# Substitutions in a nanobody directed at a cupredoxin family protein

The target is a cupredoxin family copper-binding protein from the Terrabacteria group: MVLLAGCRAPAPTPTPQPSPTATLAPTPGPSPTAAPTSPPTPAPSAQQVSIEGFAFSPQTITVARGTTVVLTNKDAVPHTVTSDDSVFDSGSLAQGATYSYIFDQSGTFTYYCAFHPYMKGTVIVQ

The starting binder is a nanobody of 119 residues: QVQLVESGGGLVQAGGSLRLSCAASGSGLIILPMGWYRQAPGKQRELVAAIISSGRTYYADSVKGRFTISRDNAKNTVYLQMNSLKPGDTAVYYCNLEVLVNDRYGRYWGQGTQVTVSS

In silico complex, binder last:
């Protein structure tokens, strides 16, 4: 048996956050160390959509350009995320599977489940 | 195995009513969405109505206000009440159900029942 598969190394976990400390200010004399400031800089924007109860929830979302939308199938039956204009298509998503798409063009993008055409969703990209 | 029995089709005058039934039988069924589709000659099969396990319903625009889908979960039966029938409703009507049996998903279609609406 001959195996002809390309193996790719797993991508590293993408968790680097920009540090707020990259300031070139001169070293002042000792100051009291301030308490930790507000929560760290948020990760790049992501918007979650649940596929549950034969519906996309939220059904309509409004996001900024460059937002990643992550759709998760929580139903026991398969669903798809299929765009009406053929821009994206997840294929079949089993229970627990996710699909991600980066919306980098402004506009309104409608989609549906190909197995259940009455399941409809909308992404408004500004 | 899942078995579907459709009934209630036939010939009716415009303005009349028909009630379609589709009963599912089988061992260990968990029945999820149930629905009705129709196919007129020379046209693609289209969704008419669906009802999911929560009781939420969906209707094609062409039948809203005239058709009502309901389900009886104790009998594993879906109904389509069709009122104010028009000649354009003439089609073969198919019931559809989706089930889990031993964690295995399946999608099943009835054999179809003819509805003919004369003017």
């Amino acid at each position: 048996m001959v195996l002809l598969a390309g193996c790719r190394a797993p991508a590293p976990t993408p968790t680097p956050q920009p540090s707020p400390t990259a300031t070139l200010a001169p070293t002042p004399g000792p100051s009291p160390t301030a308490a930790p400031t507000s929560p760290p800089t948020p990760a790049p924007s992501a918007q979650q959509v649940s596929i549950e109860g034969f519906a996309f929830s939220p059904q309509t979302i409004t996001v900024a350009r460059g937002t990643t939308v992550v759709l998760t199938n929580k139903d026991a039956v398969p669903h798809t995320v299929t765009s009406d204009d053929s821009v994206f298509d997840s294929g079949s998503l089993a229970q627990g599977a996710t699909y991600s798409y980066i919306f980098d063009q402004s506009g309104t993008f409608t989609y549906y489940c190909a197995f259940h055409p009455y399941m409809k969703g909308t992404v408004i990209v500004q | 195995q899942v078995q579907l029995v459709e009934s209630g089709g036939g010939l009716v005058q415009a303005g009349g009513s028909l009630r379609l039934s589709c009963a599912a039988s089988g061992s260990g069924l968990i029945i999820l969405p149930m629905g009705w589709y129709r196919q007129a000659p020379g046209k693609q099969r289209e969704l008419v109505a669906a009802i999911i396990s929560s009781g939420r319903t969906y209707y094609a625009d062409s039948v809203k206000g005239r058709f009502t889908i309901s389900r009886d979960n104790a009998k594993n039966t879906v109904y389509l009440q069709m009122n104010s029938l028009k000649p354009g409703d003439t089609a073969v009507y198919y019931c559809n159900l989706e089930v889990l049996v031993n964690d295995r998903y399946g999608r099943y279609w009835g054999q179809g029942t003819q509805v003919t609406v004369s003017s």

The site lies in target loops and comprises Gly53, Phe54, Ala76, Val77, Phe115, His116, Pro117 and Tyr118. Numbering is sequential along each chain and follows no antibody scheme. All structures and binding effects below are computed estimates, presumably reasonable but never measured.

## Proline 33 to glutamine

The first design changes proline 33 to glutamine in the binder's CDR1, where the proline rests against target Phe54. The model estimates that this boosts binding, and the design becomes the baseline. Gln33 keeps that contact and adds a hydrogen bond to target Tyr118. The gain probably comes from its amide, since proline's side chain has no polar group to offer.

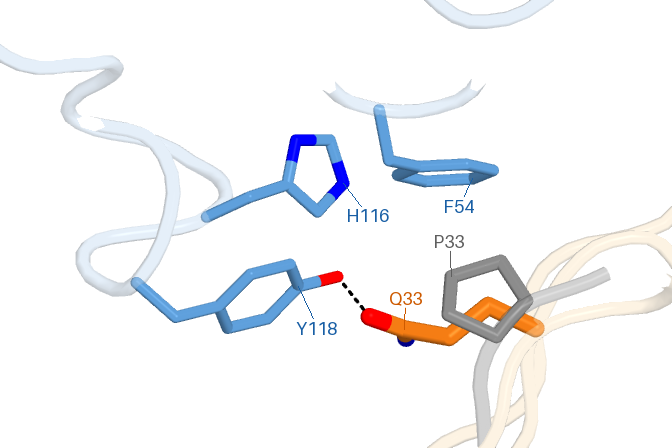
Proline 33 (gray) to glutamine (orange), with target Phe54, His116 and Tyr118 in blue. Here and below, any dashes link polar atoms that lie close in one sampled model; some don't hold up in repeat predictions, and the text doesn't count them.

## Isoleucine 52 to phenylalanine

This design changes isoleucine 52 to phenylalanine, at a CDR2 position that also touches target Phe54. Predicted binding is greatly weakened, and the baseline stands. Phe52 reaches target Phe54 and Tyr118, and binder Arg56 gains hydrogen bonds to the backbone of target Gly53 and Phe54. However, binder Ala50 and Glu98 lose their packing against target Tyr118 and His116, respectively. The bulky ring may make its contacts at the expense of the surrounding fit.

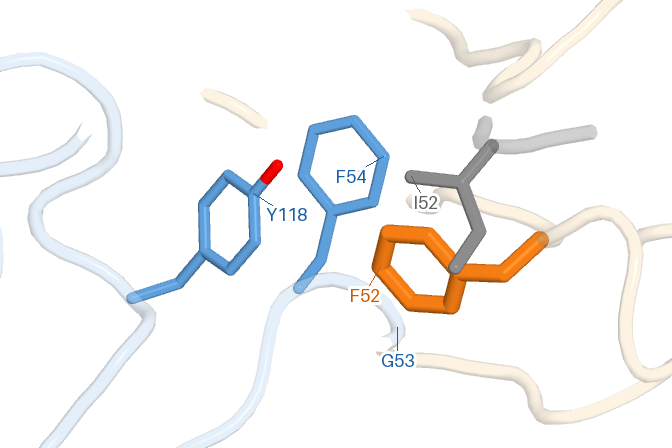
Isoleucine 52 to phenylalanine, with target Gly53, Phe54 and Tyr118.

## Glutamate 98 to aspartate

In CDR3, Glu98 lies against target His116 and hydrogen-bonds to it. With the change of glutamate 98 to aspartate, the modelled complex seems more tightly bound, and the substitution is carried forward. Asp98 retains both interactions and also touches target Val77. The pose shifts, bringing binder Tyr37 onto target Pro117, binder Ile52 onto target Tyr118 and binder Arg107 onto target Phe115, although Gln33 loses its hydrogen bond. An acid shorter by one methylene plausibly lets the surfaces settle closer together.

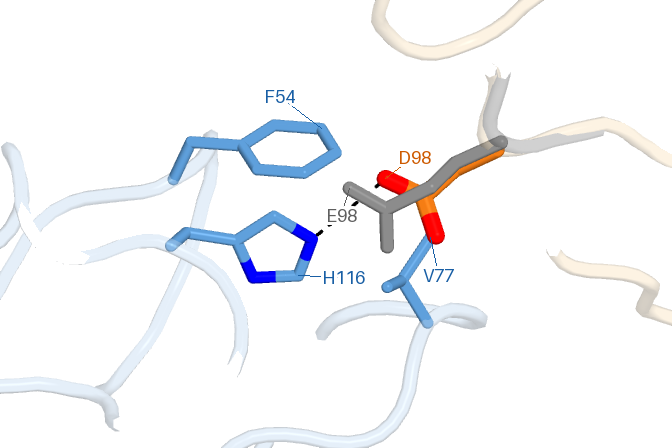
Glutamate 98 to aspartate, with the old binder laid onto the new pose beside target Phe54, Val77 and His116.

## Aspartate 98 to glycine

Changing aspartate 98 to glycine removes the binder side chain that meets target Val77 and His116. This sharply lowers predicted affinity, so Asp98 stays. The model cannot place the variant reliably. Loss of the carboxylate's hydrogen bond is a likely cause, perhaps compounded by the flexibility of glycine.

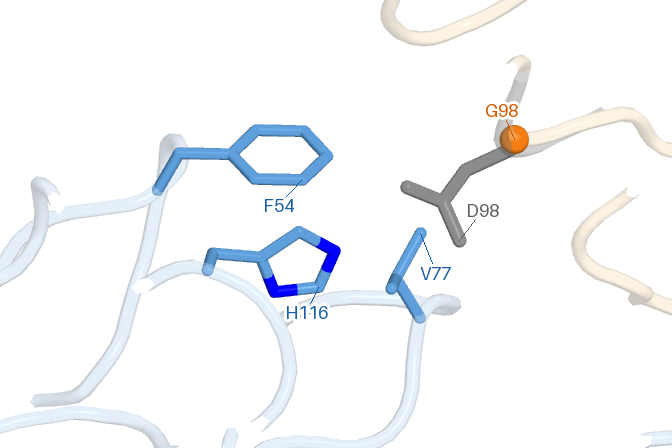
Aspartate 98 to glycine, laid onto the earlier pose with target Phe54, Val77 and His116.

## Arginine 56 to tyrosine

The next substitution, arginine 56 to tyrosine, replaces a CDR2 residue that has no persistent contact with the target. The model estimates that binding is greatly diminished, and arginine is retained. Tyr56 forms no lasting contact either, so the contacts do not explain the loss.

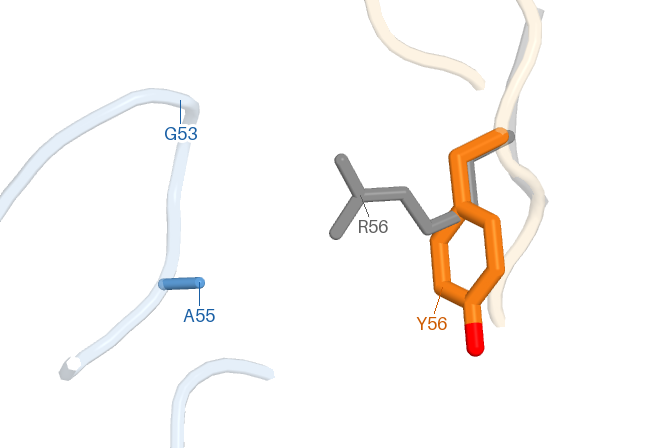
Arginine 56 to tyrosine, with target Gly53 and Ala55.

## Isoleucine 52 to leucine and tyrosine 105 to serine

This design pairs isoleucine 52 to leucine with tyrosine 105 to serine. Ile52 touches target Phe54 and Tyr118, while Tyr105 in CDR3 covers target Val77 and Pro78. Predicted binding is essentially unchanged, and neither substitution is kept. Leu52 has the same partners as isoleucine, whereas Ser105 reaches only Val77. Binder Gln33 regains its bond to target Tyr118 and binder Asp98 meets target Phe54, but Asp98 and binder Leu32 leave Val77. Gains and losses may cancel, and a ring at position 105 appears dispensable.

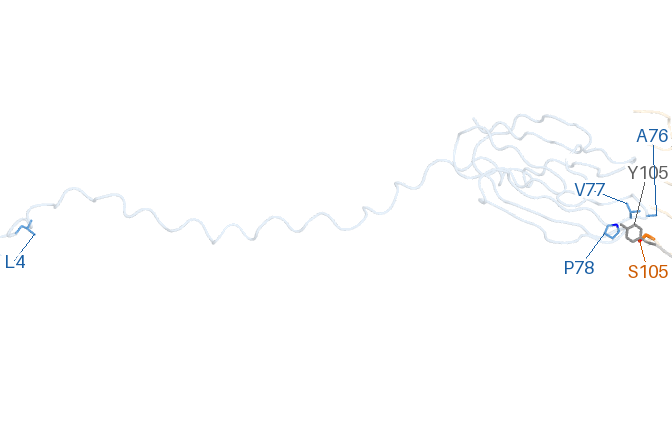
Tyrosine 105 to serine, with target Ala76, Val77 and Pro78.

## Tyrosine 105 to threonine and arginine 107 to tyrosine

Here CDR3 changes by tyrosine 105 to threonine and arginine 107 to tyrosine. Tyr105 contacts target Val77 and Pro78, while Arg107 lies against target Phe115 and hydrogen-bonds to its backbone and to target His116. With both substitutions, the modelled complex seems more tightly bound, and it becomes the baseline.

In a shifted pose, Thr105 sits against target Ala76 and Val77, and Tyr107 preserves the Phe115 interactions without the bond to His116. Binder Gln33 recovers its bond to target Tyr118, while binder Leu32 leaves Val77 and binder Tyr37 loses a bond to the Phe115 backbone. Threonine may suit the small aliphatic patch, and tyrosine the aromatic Phe115, but neither can be credited alone.

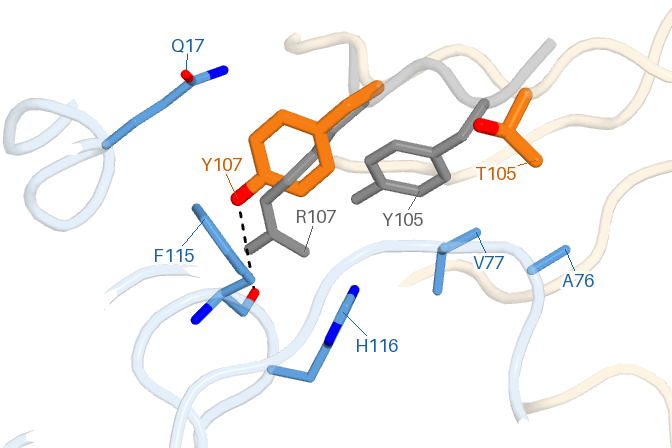
Tyrosine 105 to threonine and arginine 107 to tyrosine, with the old binder laid onto the new pose beside target Ala76, Val77, Phe115 and His116.

## Glutamine 33 to phenylalanine and aspartate 98 to lysine

Binder Gln33 now touches target Phe54 and His116 and bonds to Tyr118, while binder Asp98 touches target Val77 and bonds to His116. Changing glutamine 33 to phenylalanine and aspartate 98 to lysine lowers predicted affinity far below the baseline, and both are discarded. No dependable pose emerges. The pair adds bulk, reverses a charge and removes the amide and carboxylate, any of which could be responsible.

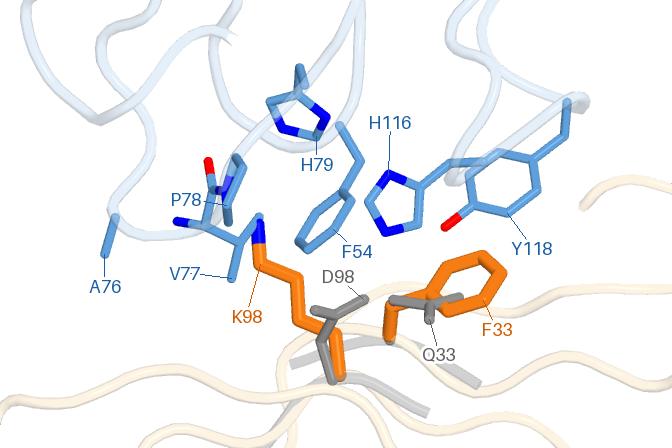
Glutamine 33 to phenylalanine and aspartate 98 to lysine, laid onto the earlier pose near target Phe54, Val77, His116 and Tyr118.

## Leucine 32 to methionine and tyrosine 58 to phenylalanine

This design combines leucine 32 to methionine in CDR1 with tyrosine 58 to phenylalanine in CDR2. The old residues touch target Phe54 and Tyr118, respectively. The model estimates a large loss of binding, so the baseline stands. The pose is too uncertain to assign contacts. Although both substitutions are conservative, the branched shape of leucine or the hydroxyl of tyrosine may matter.

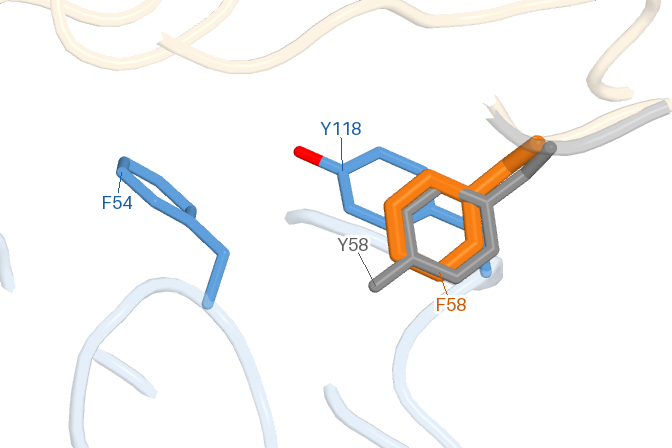
Tyrosine 58 to phenylalanine, laid onto the earlier pose with target Phe54 and Tyr118.

## Isoleucine 52 to valine

Changing isoleucine 52 to valine trims a carbon from a binder side chain that contacts target Phe54 and Tyr118. Predicted binding is about the same, and the baseline keeps isoleucine. Val52 still reaches both rings. Taken with the leucine and phenylalanine designs, this suggests a space that accepts branched aliphatic residues but accommodates a ring poorly.

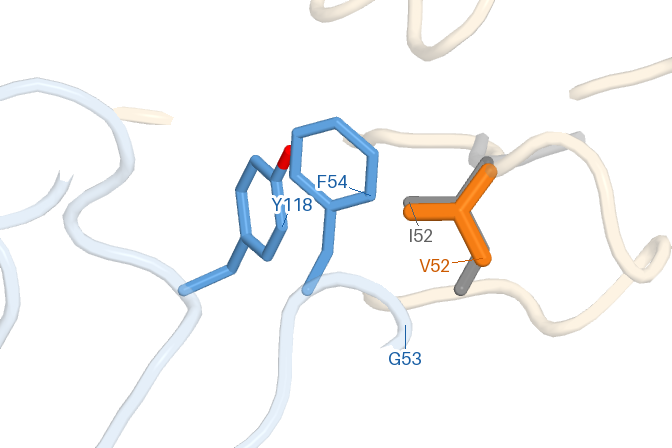
Isoleucine 52 to valine, with target Gly53, Phe54 and Tyr118.

## Tyrosine 58 to phenylalanine and threonine 105 to asparagine

Binder Tyr58 rests on target Tyr118, and binder Thr105 on target Ala76 and Val77. With tyrosine 58 to phenylalanine and threonine 105 to asparagine, the modelled complex seems far more loosely bound, and neither is adopted. The binder's placement is again unresolved. Both designs containing Phe58 fare badly, which hints that the hydroxyl matters, but neither isolates it. Asparagine could also be a poor match for the aliphatic patch.

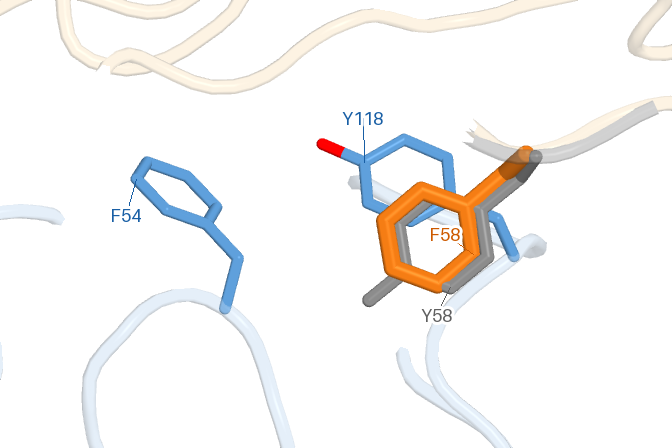
Tyrosine 58 to phenylalanine, superposed on the earlier pose beside target Phe54 and Tyr118.

## Alanine 50 to aspartate

In CDR2, the methyl group of Ala50 lies against target Tyr118. Changing alanine 50 to aspartate greatly lowers predicted affinity, so alanine stays. Asp50 touches Tyr118 and hydrogen-bonds to it, but the pose shifts. Binder Gln33 loses its contact with target His116 and its bond to Tyr118, and binder Leu32 leaves target Phe54. The new bond probably cannot repay these losses and the cost of partly burying a charge.

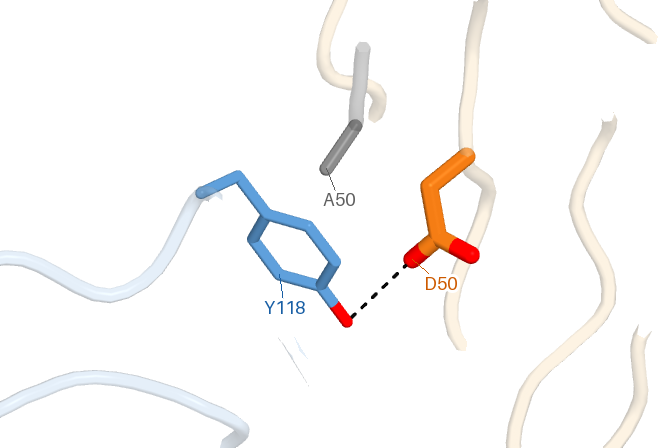
Alanine 50 to aspartate, with target Tyr118.

## Tyrosine 107 to histidine

This design changes tyrosine 107 to histidine, replacing a binder residue that leans on target Phe115 and bonds to its backbone. The model estimates diminished binding, and tyrosine is retained. His107 only grazes target Phe115 and His116. Arginine and tyrosine both make the backbone bond, so histidine is probably too short.

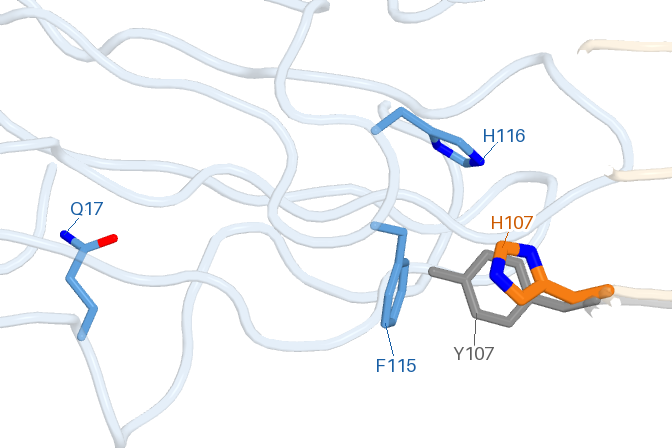
Tyrosine 107 to histidine, with target Gln17, Phe115 and His116.

## Leucine 32 to phenylalanine

The substitution leucine 32 to phenylalanine enlarges a binder residue in contact with target Phe54. Predicted binding is much weaker than the baseline, which keeps leucine. Phe32 reaches target Ala76 and Val77 as well as Phe54, but the pose moves and binder Ile52 parts from target Tyr118. As at position 52, a larger ring seems to disturb packing elsewhere.

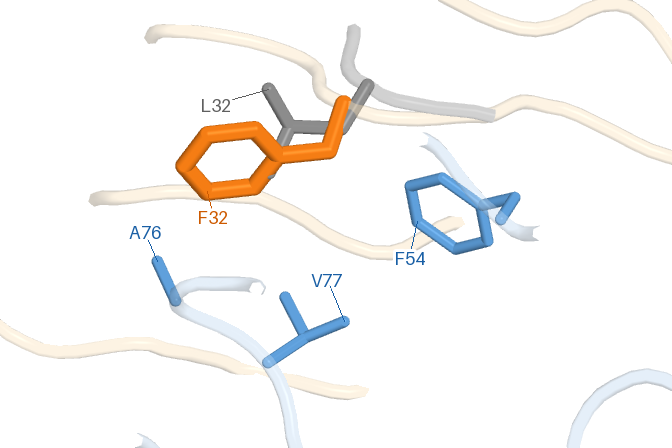
Leucine 32 to phenylalanine, with target Phe54, Ala76 and Val77.

## Glutamine 33 to proline and aspartate 98 to glutamate

Changing glutamine 33 to proline and aspartate 98 to glutamate restores the binder's starting residues at these positions. Gln33 contacts target Phe54, His116 and Tyr118, and Asp98 contacts target Val77 and His116. With this pair, the modelled complex seems far more loosely bound, and the baseline stands. No trustworthy pose is available to interpret, but the result agrees with the earlier, separate gains from Gln33 and Asp98.

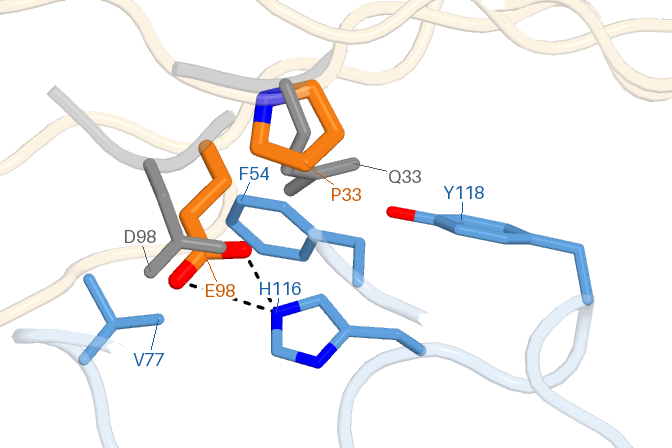
Glutamine 33 to proline and aspartate 98 to glutamate, laid onto the earlier pose with target Phe54, Val77, His116 and Tyr118.

## The resulting design and the target's preferences

The best design carries Gln33, Asp98, Thr105 and Tyr107. It is predicted to bind far better than the starting nanobody, and its interface is modelled with confidence.

Its sequence is: QVQLVESGGGLVQAGGSLRLSCAASGSGLIILQMGWYRQAPGKQRELVAAIISSGRTYYADSVKGRFTISRDNAKNTVYLQMNSLKPGDTAVYYCNLDVLVNDRTGYYWGQGTQVTVSS

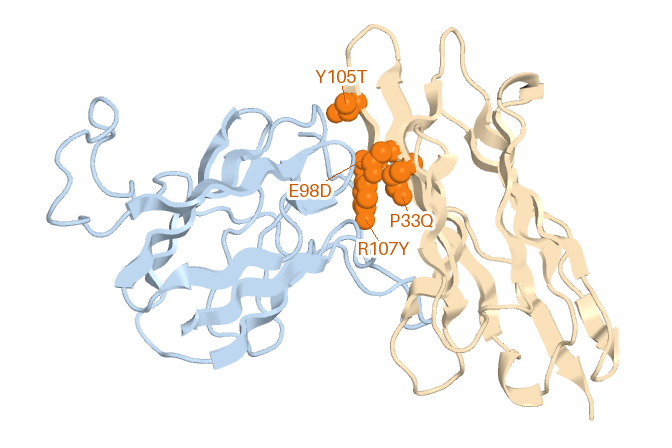
The whole final complex, with the target pale blue, the binder pale orange and side chains that differ from the start as orange spheres.

The predictions favor a binder that combines well-placed hydrogen bonds with compact hydrophobic packing. The clearest gains come from glutamine at 33, bonding to target Tyr118, and the short acid aspartate at 98, bonding to target His116. Around target Phe54 and Tyr118, the favored binder residues are leucine at 32, alanine at 50, a branched aliphatic residue at 52 and, less certainly, tyrosine at 58. Threonine at 105 suits target Ala76 and Val77 when paired with tyrosine at 107, which is long enough to reach the backbone of target Phe115. Framework Tyr37 and Leu47, never varied, cover target Pro117 and Tyr118.

The predictions disfavor phenylalanine at 32 or 52, an acid at 50, glycine at 98, histidine at 107 and, for unclear reasons, tyrosine at 56. Added contacts are not enough at this site, since several designs gain them while losing existing ones and are predicted to bind far more weakly.